# A nanobody against a bacterial DUF2442 protein

The target is a bacterial protein containing a DUF2442 domain, and the sequence used here may be only one domain of it. Its site combines helical surfaces with nearby loops, mixing hydrophobic and charged side chains.

Target sequence: MTTLQTEIQIAKAQNVTVTDDSLTVDLTDGRTISVPLAWYPRLVHSTPQERNNWRLIGNGEGIHWPDLDEDLSVEGLLLGRPSGESQRSFQRWLDERAQRSKQS

Starting nanobody (VHH): QVQLVETGGGLVQAGGSLRLSCATSGFIDNILVEGWYRQAPGKERELVASITGRGLTLYADSVKGRFTISRDNAKNTISLEMNSLKPDDTAVYYCNIIYFRGGYINNWGQGTQVTVSS

All structures and binding outcomes here come from computation, not measurement. Residues are numbered sequentially along each chain, not by an antibody scheme. Every edit is to the binder, and each trial is compared with the working design, the best one so far.

In the starting model, the binder's CDR1 and CDR2 loops lie against the target helix running from Gln87 to Lys102. CDR3 reaches target Ala38, Pro41, Val44, Gln87 and Phe90. The binder's framework also takes part, meeting target Asp20, Val44, His45, Pro48 and Asn52.

## CDR2 and the aromatic residues of CDR3

Trial 1 is Gly53→Asn, and the predicted effect is positive. This CDR2 glycine only grazes target Gln91, whereas asparagine has an amide that hydrogen-bonds to it. Elsewhere, binder Glu44 gains a salt bridge to target Arg51 and binder Ser50 engages target His45, while binder Arg45 loses its salt bridge to target Asp20. The benefit may therefore extend beyond the new bond. Asn53 enters the working design.

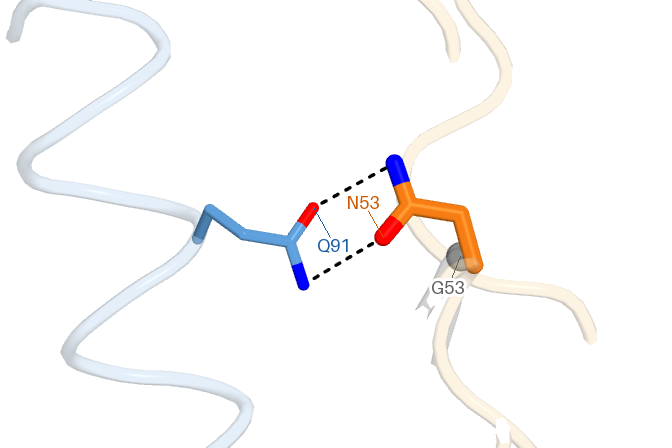
Gly53→Asn beside target Gln91, with the old side chain in gray, the new one in orange and target residues in blue. The close-ups each come from a single predicted structure, whose polar contacts are dashed; the description keeps to bonds found in a majority of the models.

Trial 2, Tyr59→Trp + Tyr104→Arg, has a strongly negative predicted effect. Tyr59 in CDR2 hardly reaches target Ser101, but Tyr104 in CDR3 rests on target Pro41 and Phe90 and hydrogen-bonds to the backbone from Glu85 to Gln87. The variant cannot be placed reliably. Trading a ring for a charge on that hydrophobic surface is a plausible cause, though the tryptophan may contribute.

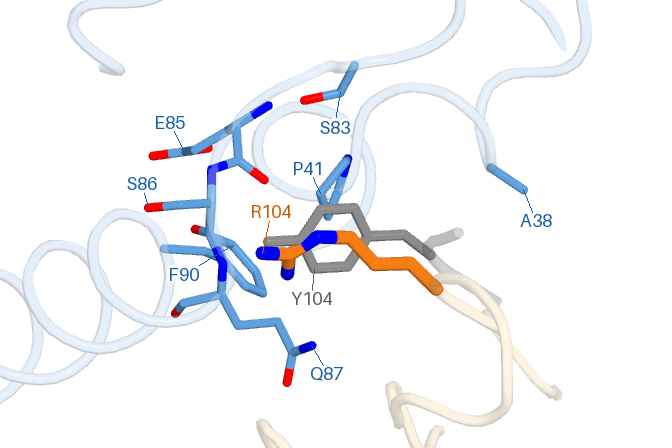
Tyr104→Arg laid onto the earlier pose, near target Pro41, Glu85, Gln87 and Phe90.

For trial 3, Ser50→Arg + Phe100→Met, the predicted effect is also strongly negative. Ser50 in CDR2 sits against target His45 and hydrogen-bonds to it, while Phe100 in CDR3 leans on target Gln87. No dependable pose remains. Arginine may be too long for the serine's place, and methionine lacks a flat ring, but their effects cannot be separated.

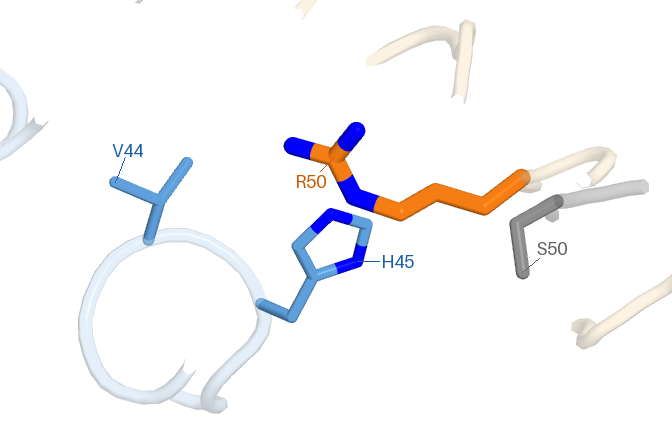
Ser50→Arg beside target Val44 and His45.

## Around target Leu94 and Asp95

Trial 4 combines Thr52→Leu + Leu56→Ile, with a large negative predicted effect. Both lie in CDR2: Thr52 touches target Leu94 and hydrogen-bonds to Asp95, which binder Leu56 also contacts. The edits remove a hydroxyl, add bulk at 52 and move a branch closer to the backbone at 56. Any of these could explain why the model no longer settles on a pose.

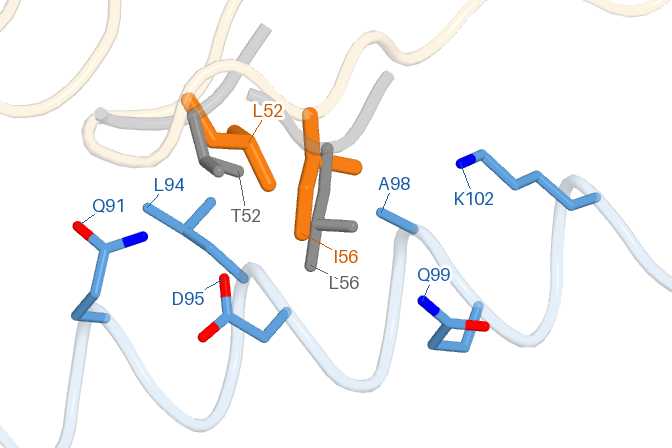
Thr52→Leu + Leu56→Ile near target Leu94, Asp95 and Ala98.

With Thr52→Ile + Tyr104→Val in trial 5, the predicted effect is again heavily negative. Isoleucine keeps threonine's branching but offers target Asp95 no hydrogen bond. Valine is probably too short to cover target Pro41 and Phe90 as tyrosine does. The binder's position becomes uncertain, and neither edit can be blamed alone.

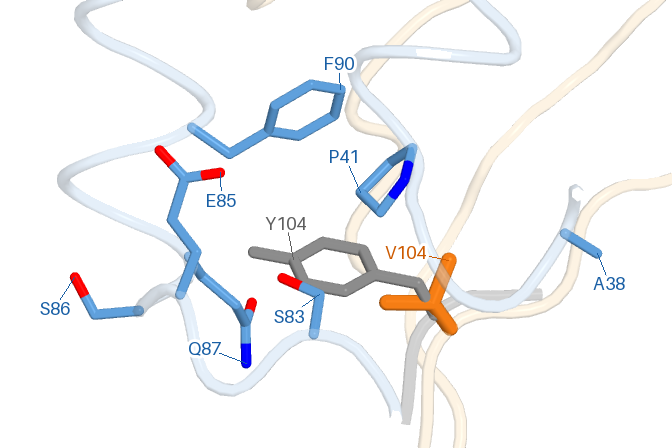
Tyr104→Val laid onto the earlier pose, near target Pro41, Gln87 and Phe90.

Trial 6 makes the single edit Arg54→Asn, and its predicted effect is strongly negative. This CDR2 arginine forms a salt bridge with target Asp95. Asparagine is shorter and neutral, and the variant has no trustworthy pose, suggesting that the charge pair helps locate the loop.

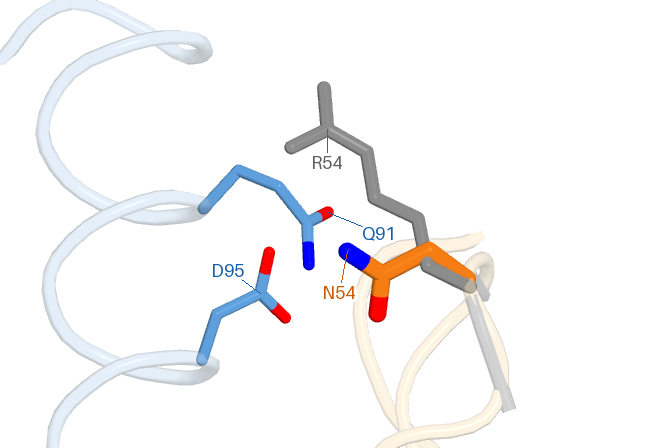
Arg54→Asn laid onto the earlier pose, beside target Gln91 and Asp95.

Val33→Leu, in trial 7, brings a large negative predicted effect. Val33 in CDR1 fits against target His45 and Leu94. Leucine is also hydrophobic, yet no convincing complex emerges. The space probably cannot accommodate its extra carbon and different branching.

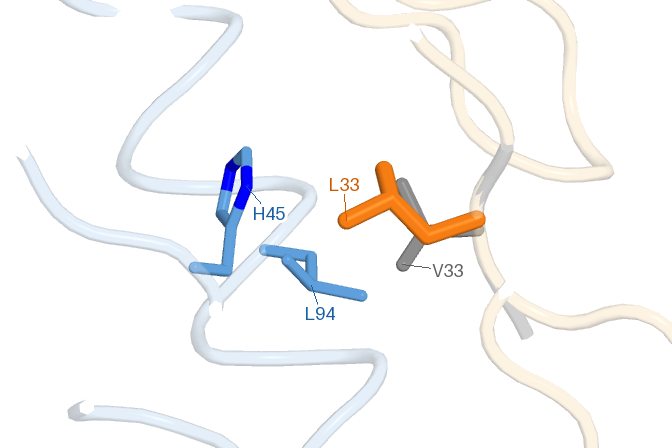
Val33→Leu next to target His45 and Leu94.

## The flanks of the site and target Val44

In trial 8, Leu58→Ile + Asn106→Met, the predicted effect is positive. In CDR2, isoleucine keeps leucine's contacts with target Arg97 and Ala98 and exchanges Ser101 for His45. In CDR3, Asn106 only brushes target Ala38 and Val44, whereas the longer, nonpolar methionine lies against both and reaches Asp21.

Binder Val33 also picks up target Phe90, and binder Trp108 bonds to the backbone of target Asp20. Binder Arg45 trades a backbone hydrogen bond with that aspartate for a salt bridge, while binder Ser50 loses its packing against target His45. Fuller hydrophobic coverage is a reasonable explanation, with credit belonging to the pair. Both edits are carried forward.

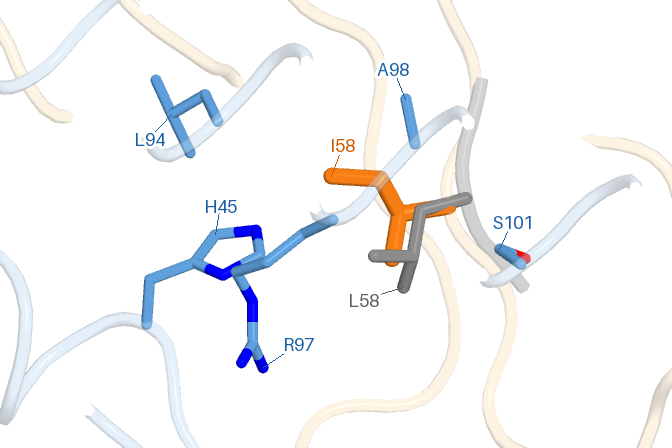
Leu58→Ile near target His45, Arg97, Ala98 and Ser101.

Trial 9 tests Asn53→Lys, and the predicted effect is neutral. The hydrogen bond to target Gln91 gives way to a glancing contact. Binder Thr52 regains its bond to target Asp95, while binder Ile58 and Lys64 lose packing against target His45 and Ser101, respectively. The Gln91 bond thus seems dispensable. The working design keeps Asn53.

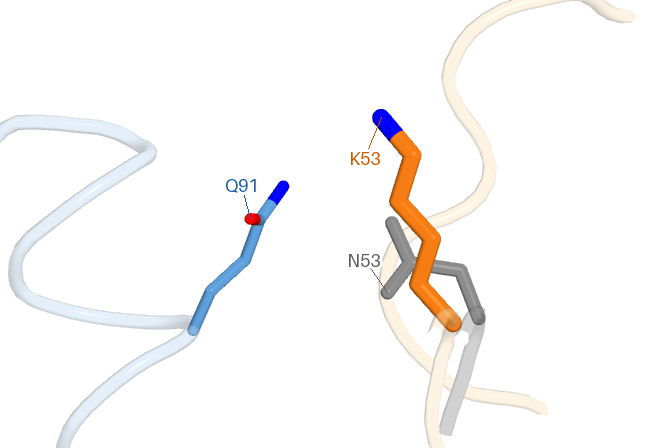
Asn53→Lys beside target Gln91.

Trial 10 is Met106→Arg, for which the predicted effect is strongly negative. Methionine lies against target Asp21, Ala38 and Val44, and with arginine the pose is no longer well defined. Despite the nearby aspartates, a bulky charged group probably suits the alanine and valine surface poorly.

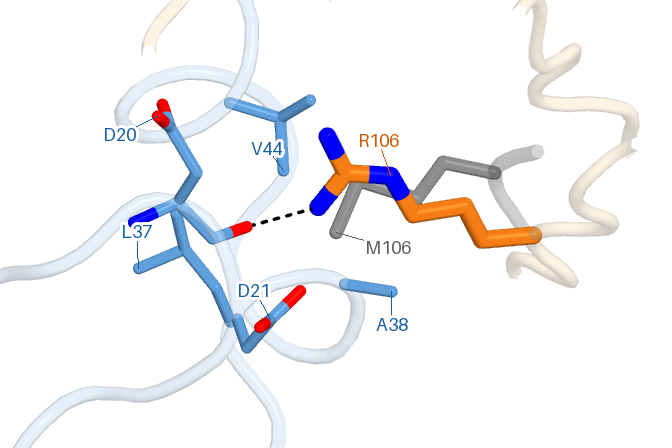
Met106→Arg near target Asp20, Asp21, Ala38 and Val44.

A large negative predicted effect follows Asn96→Asp in trial 11. Asn96, at the base of CDR3, makes only slight contact with target Val44, so lost contacts hardly explain the lack of a reliable pose. Aspartate has nearly the same shape, which points to the cost of placing a charge near a hydrophobic surface.

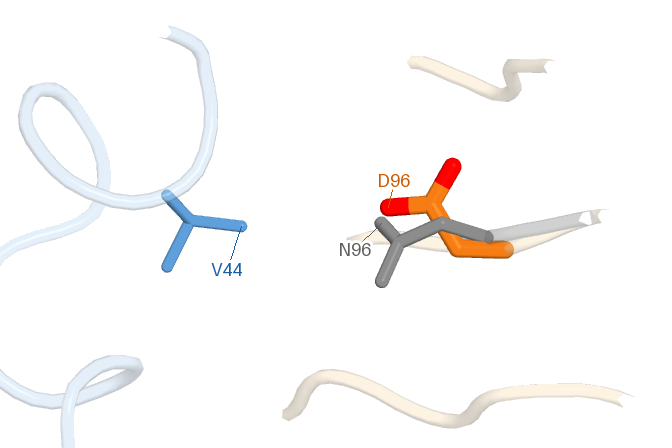
Asn96→Asp beside target Val44.

## CDR3 and its neighboring loops

Trial 12 pairs Ile98→Leu + Tyr104→Phe in CDR3, and the predicted effect is positive. Leu98 stays on target Phe90 and shifts from Val44 to Pro41. Phe104 keeps the ring against target Pro41 and Phe90, and packs against Glu85 and Gln87 in place of tyrosine's backbone hydrogen bonds. Binder Trp108 adds packing with target Asp20, and binder Tyr59 loses a backbone bond to target Ser101.

The ring appears to matter more than its hydroxyl, although neither edit is tested alone. Both join the working design.

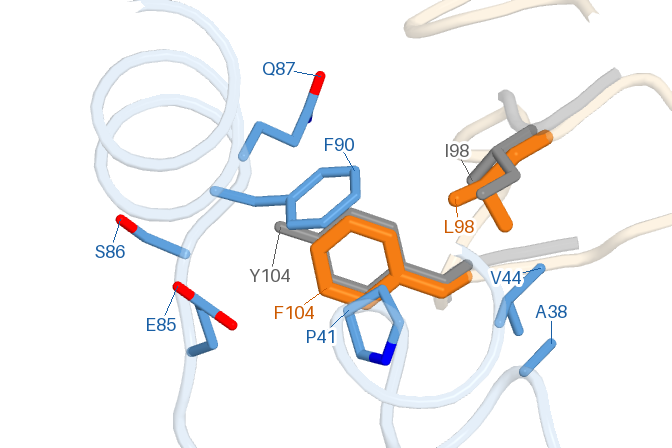
Ile98→Leu + Tyr104→Phe near target Pro41, Val44, Glu85, Gln87 and Phe90.

For Asn30→Arg + Met106→Leu, trial 13, the predicted effect is sharply negative. Asn30 in CDR1 merely skims target Gln87, while Met106 now spans target Asp21, Leu37, Ala38 and Val44. The variant finds no secure placement. Shorter, branched leucine may fail to follow that surface, but the arginine could share responsibility.

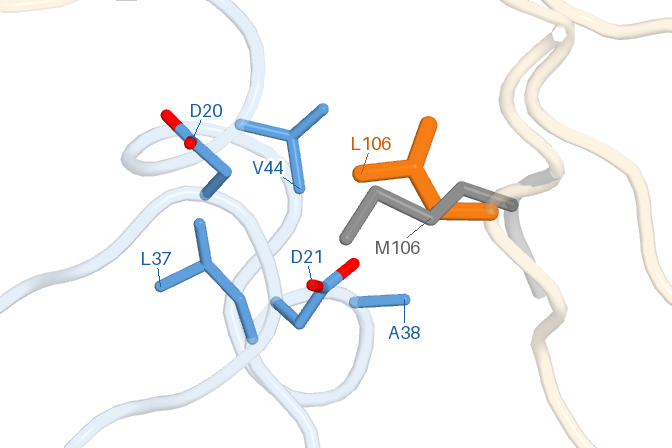
Met106→Leu laid onto the earlier pose, near target Asp21, Leu37, Ala38 and Val44.

Trial 14, Ile58→Leu + Phe100→Leu, gives a strongly negative predicted effect. The restored Leu58 holds target Arg97 and Ala98 but loses His45. Leu100 still touches target Gln87, yet binder Leu98 comes off target Pro41 and binder Phe104 comes off target Gln87. The Phe100 ring may support its CDR3 neighbors, though the edit at 58 prevents a firm assignment.

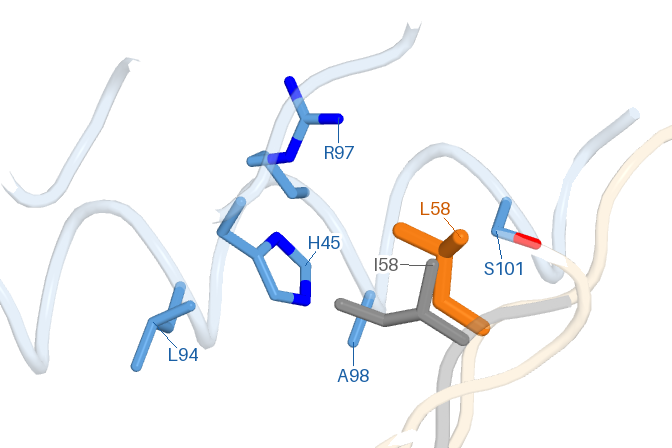
Ile58→Leu near target His45, Arg97 and Ala98.

The predicted effect of Arg101→Asp in trial 15 is negative. Neither side chain at this CDR3 position holds a steady contact with the target. Binder Asn53, Leu98 and Phe104 gain contacts with target Gln91, Val44 and Ala38, respectively. However, binder Glu44 lets go of target Pro48 and Asn52, and binder Arg45 loses a backbone bond to target Arg51. The charge reversal may act indirectly, as local contacts offer no explanation.

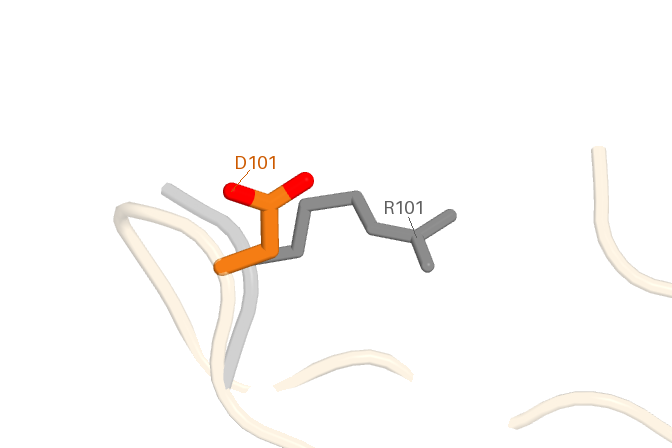
Arg101→Asp, with no target residue close enough to be drawn.

Trial 16 is Asn30→Arg + Arg54→Asn, and the predicted effect is negative. Arg30 only grazes target Gln87 and Gln91. Asn54 replaces the salt bridge and the packing on target Gln91 with hydrogen bonds to target Asp95 and the Leu94 backbone.

The pose shifts. Binder Tyr37, Thr52 and Asn53 find new contacts, but Tyr37 loses its bond to the target's Val44 backbone, and binder Val33 and Glu44 leave target Leu94 and Pro48. Unlike in trial 6, a design with Asn54 does dock here, though neutral hydrogen bonds seem an incomplete substitute for the charge pair.

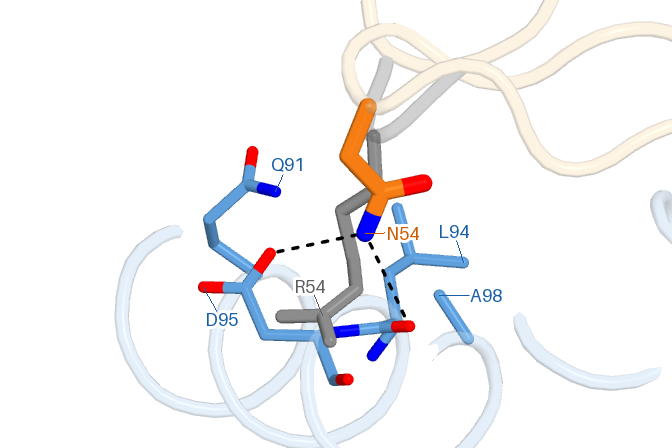
Arg54→Asn with the old binder laid onto the new pose, near target Gln91, Leu94 and Asp95.

In trial 17, Met106→Trp has a large negative predicted effect. Tryptophan keeps target Ala38 and Val44 but loses Asp21 and Leu37. Binder Asn53 bonds to target Gln91, while binder Glu44 and Arg45 lose contacts with target Pro48, Asn52 and Arg51. The rigid ring may fit poorly enough to disturb the framework's seating.

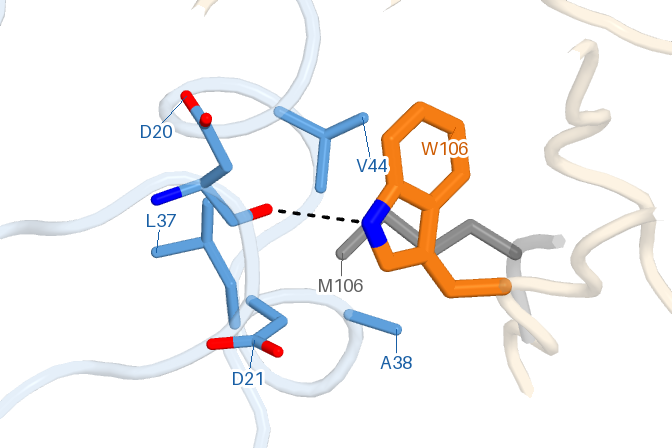
Met106→Trp near target Asp21, Leu37, Ala38 and Val44.

## The whole interface

The best design is the one from trial 12, carrying Gly53→Asn + Leu58→Ile + Ile98→Leu + Tyr104→Phe + Asn106→Met. Its modelled interface is confident, and its predicted binding is far better than that of the starting nanobody.

Final sequence: QVQLVETGGGLVQAGGSLRLSCATSGFIDNILVEGWYRQAPGKERELVASITNRGLTIYADSVKGRFTISRDNAKNTISLEMNSLKPDDTAVYYCNILYFRGGFIMNWGQGTQVTVSS

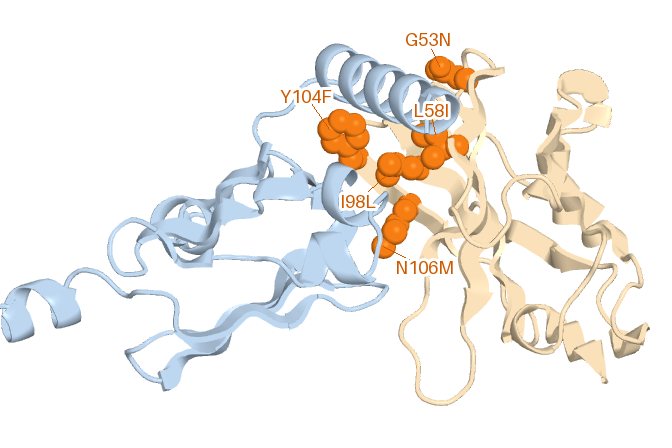
The final complex, with the target in pale blue, the binder in pale orange and side chains that differ from the start as orange spheres.

## What this target wants from a binder

The predictions favor closely fitted hydrophobic side chains over target Pro41, Phe90 and Leu94, supplied by binder Leu32, Val33, Leu98 and Phe104. They favor aromatic rings at binder positions 100 and 104, and a slender, flexible methionine at 106 across target Leu37, Ala38 and Val44. Binder Ile58 links target His45 with Arg97 and Ala98. The evidence for positions 58, 98, 100 and 104 comes from paired edits.

Among polar contacts, the predictions favor binder Arg54 opposite target Asp95 and, less certainly, small hydroxyl-bearing residues at 50 and 52. Position 53 accepts asparagine or lysine. The framework contacts also look worth preserving: binder Glu44 with target Pro48, Arg51 and Asn52, and binder Arg45 and Trp108 with target Asp20.

The predictions disfavor extra bulk at binder position 33, a charge or a large ring at 106, and aspartate at 96 or 101. On this target, even a conservative edit or one away from direct contact can carry a predicted cost.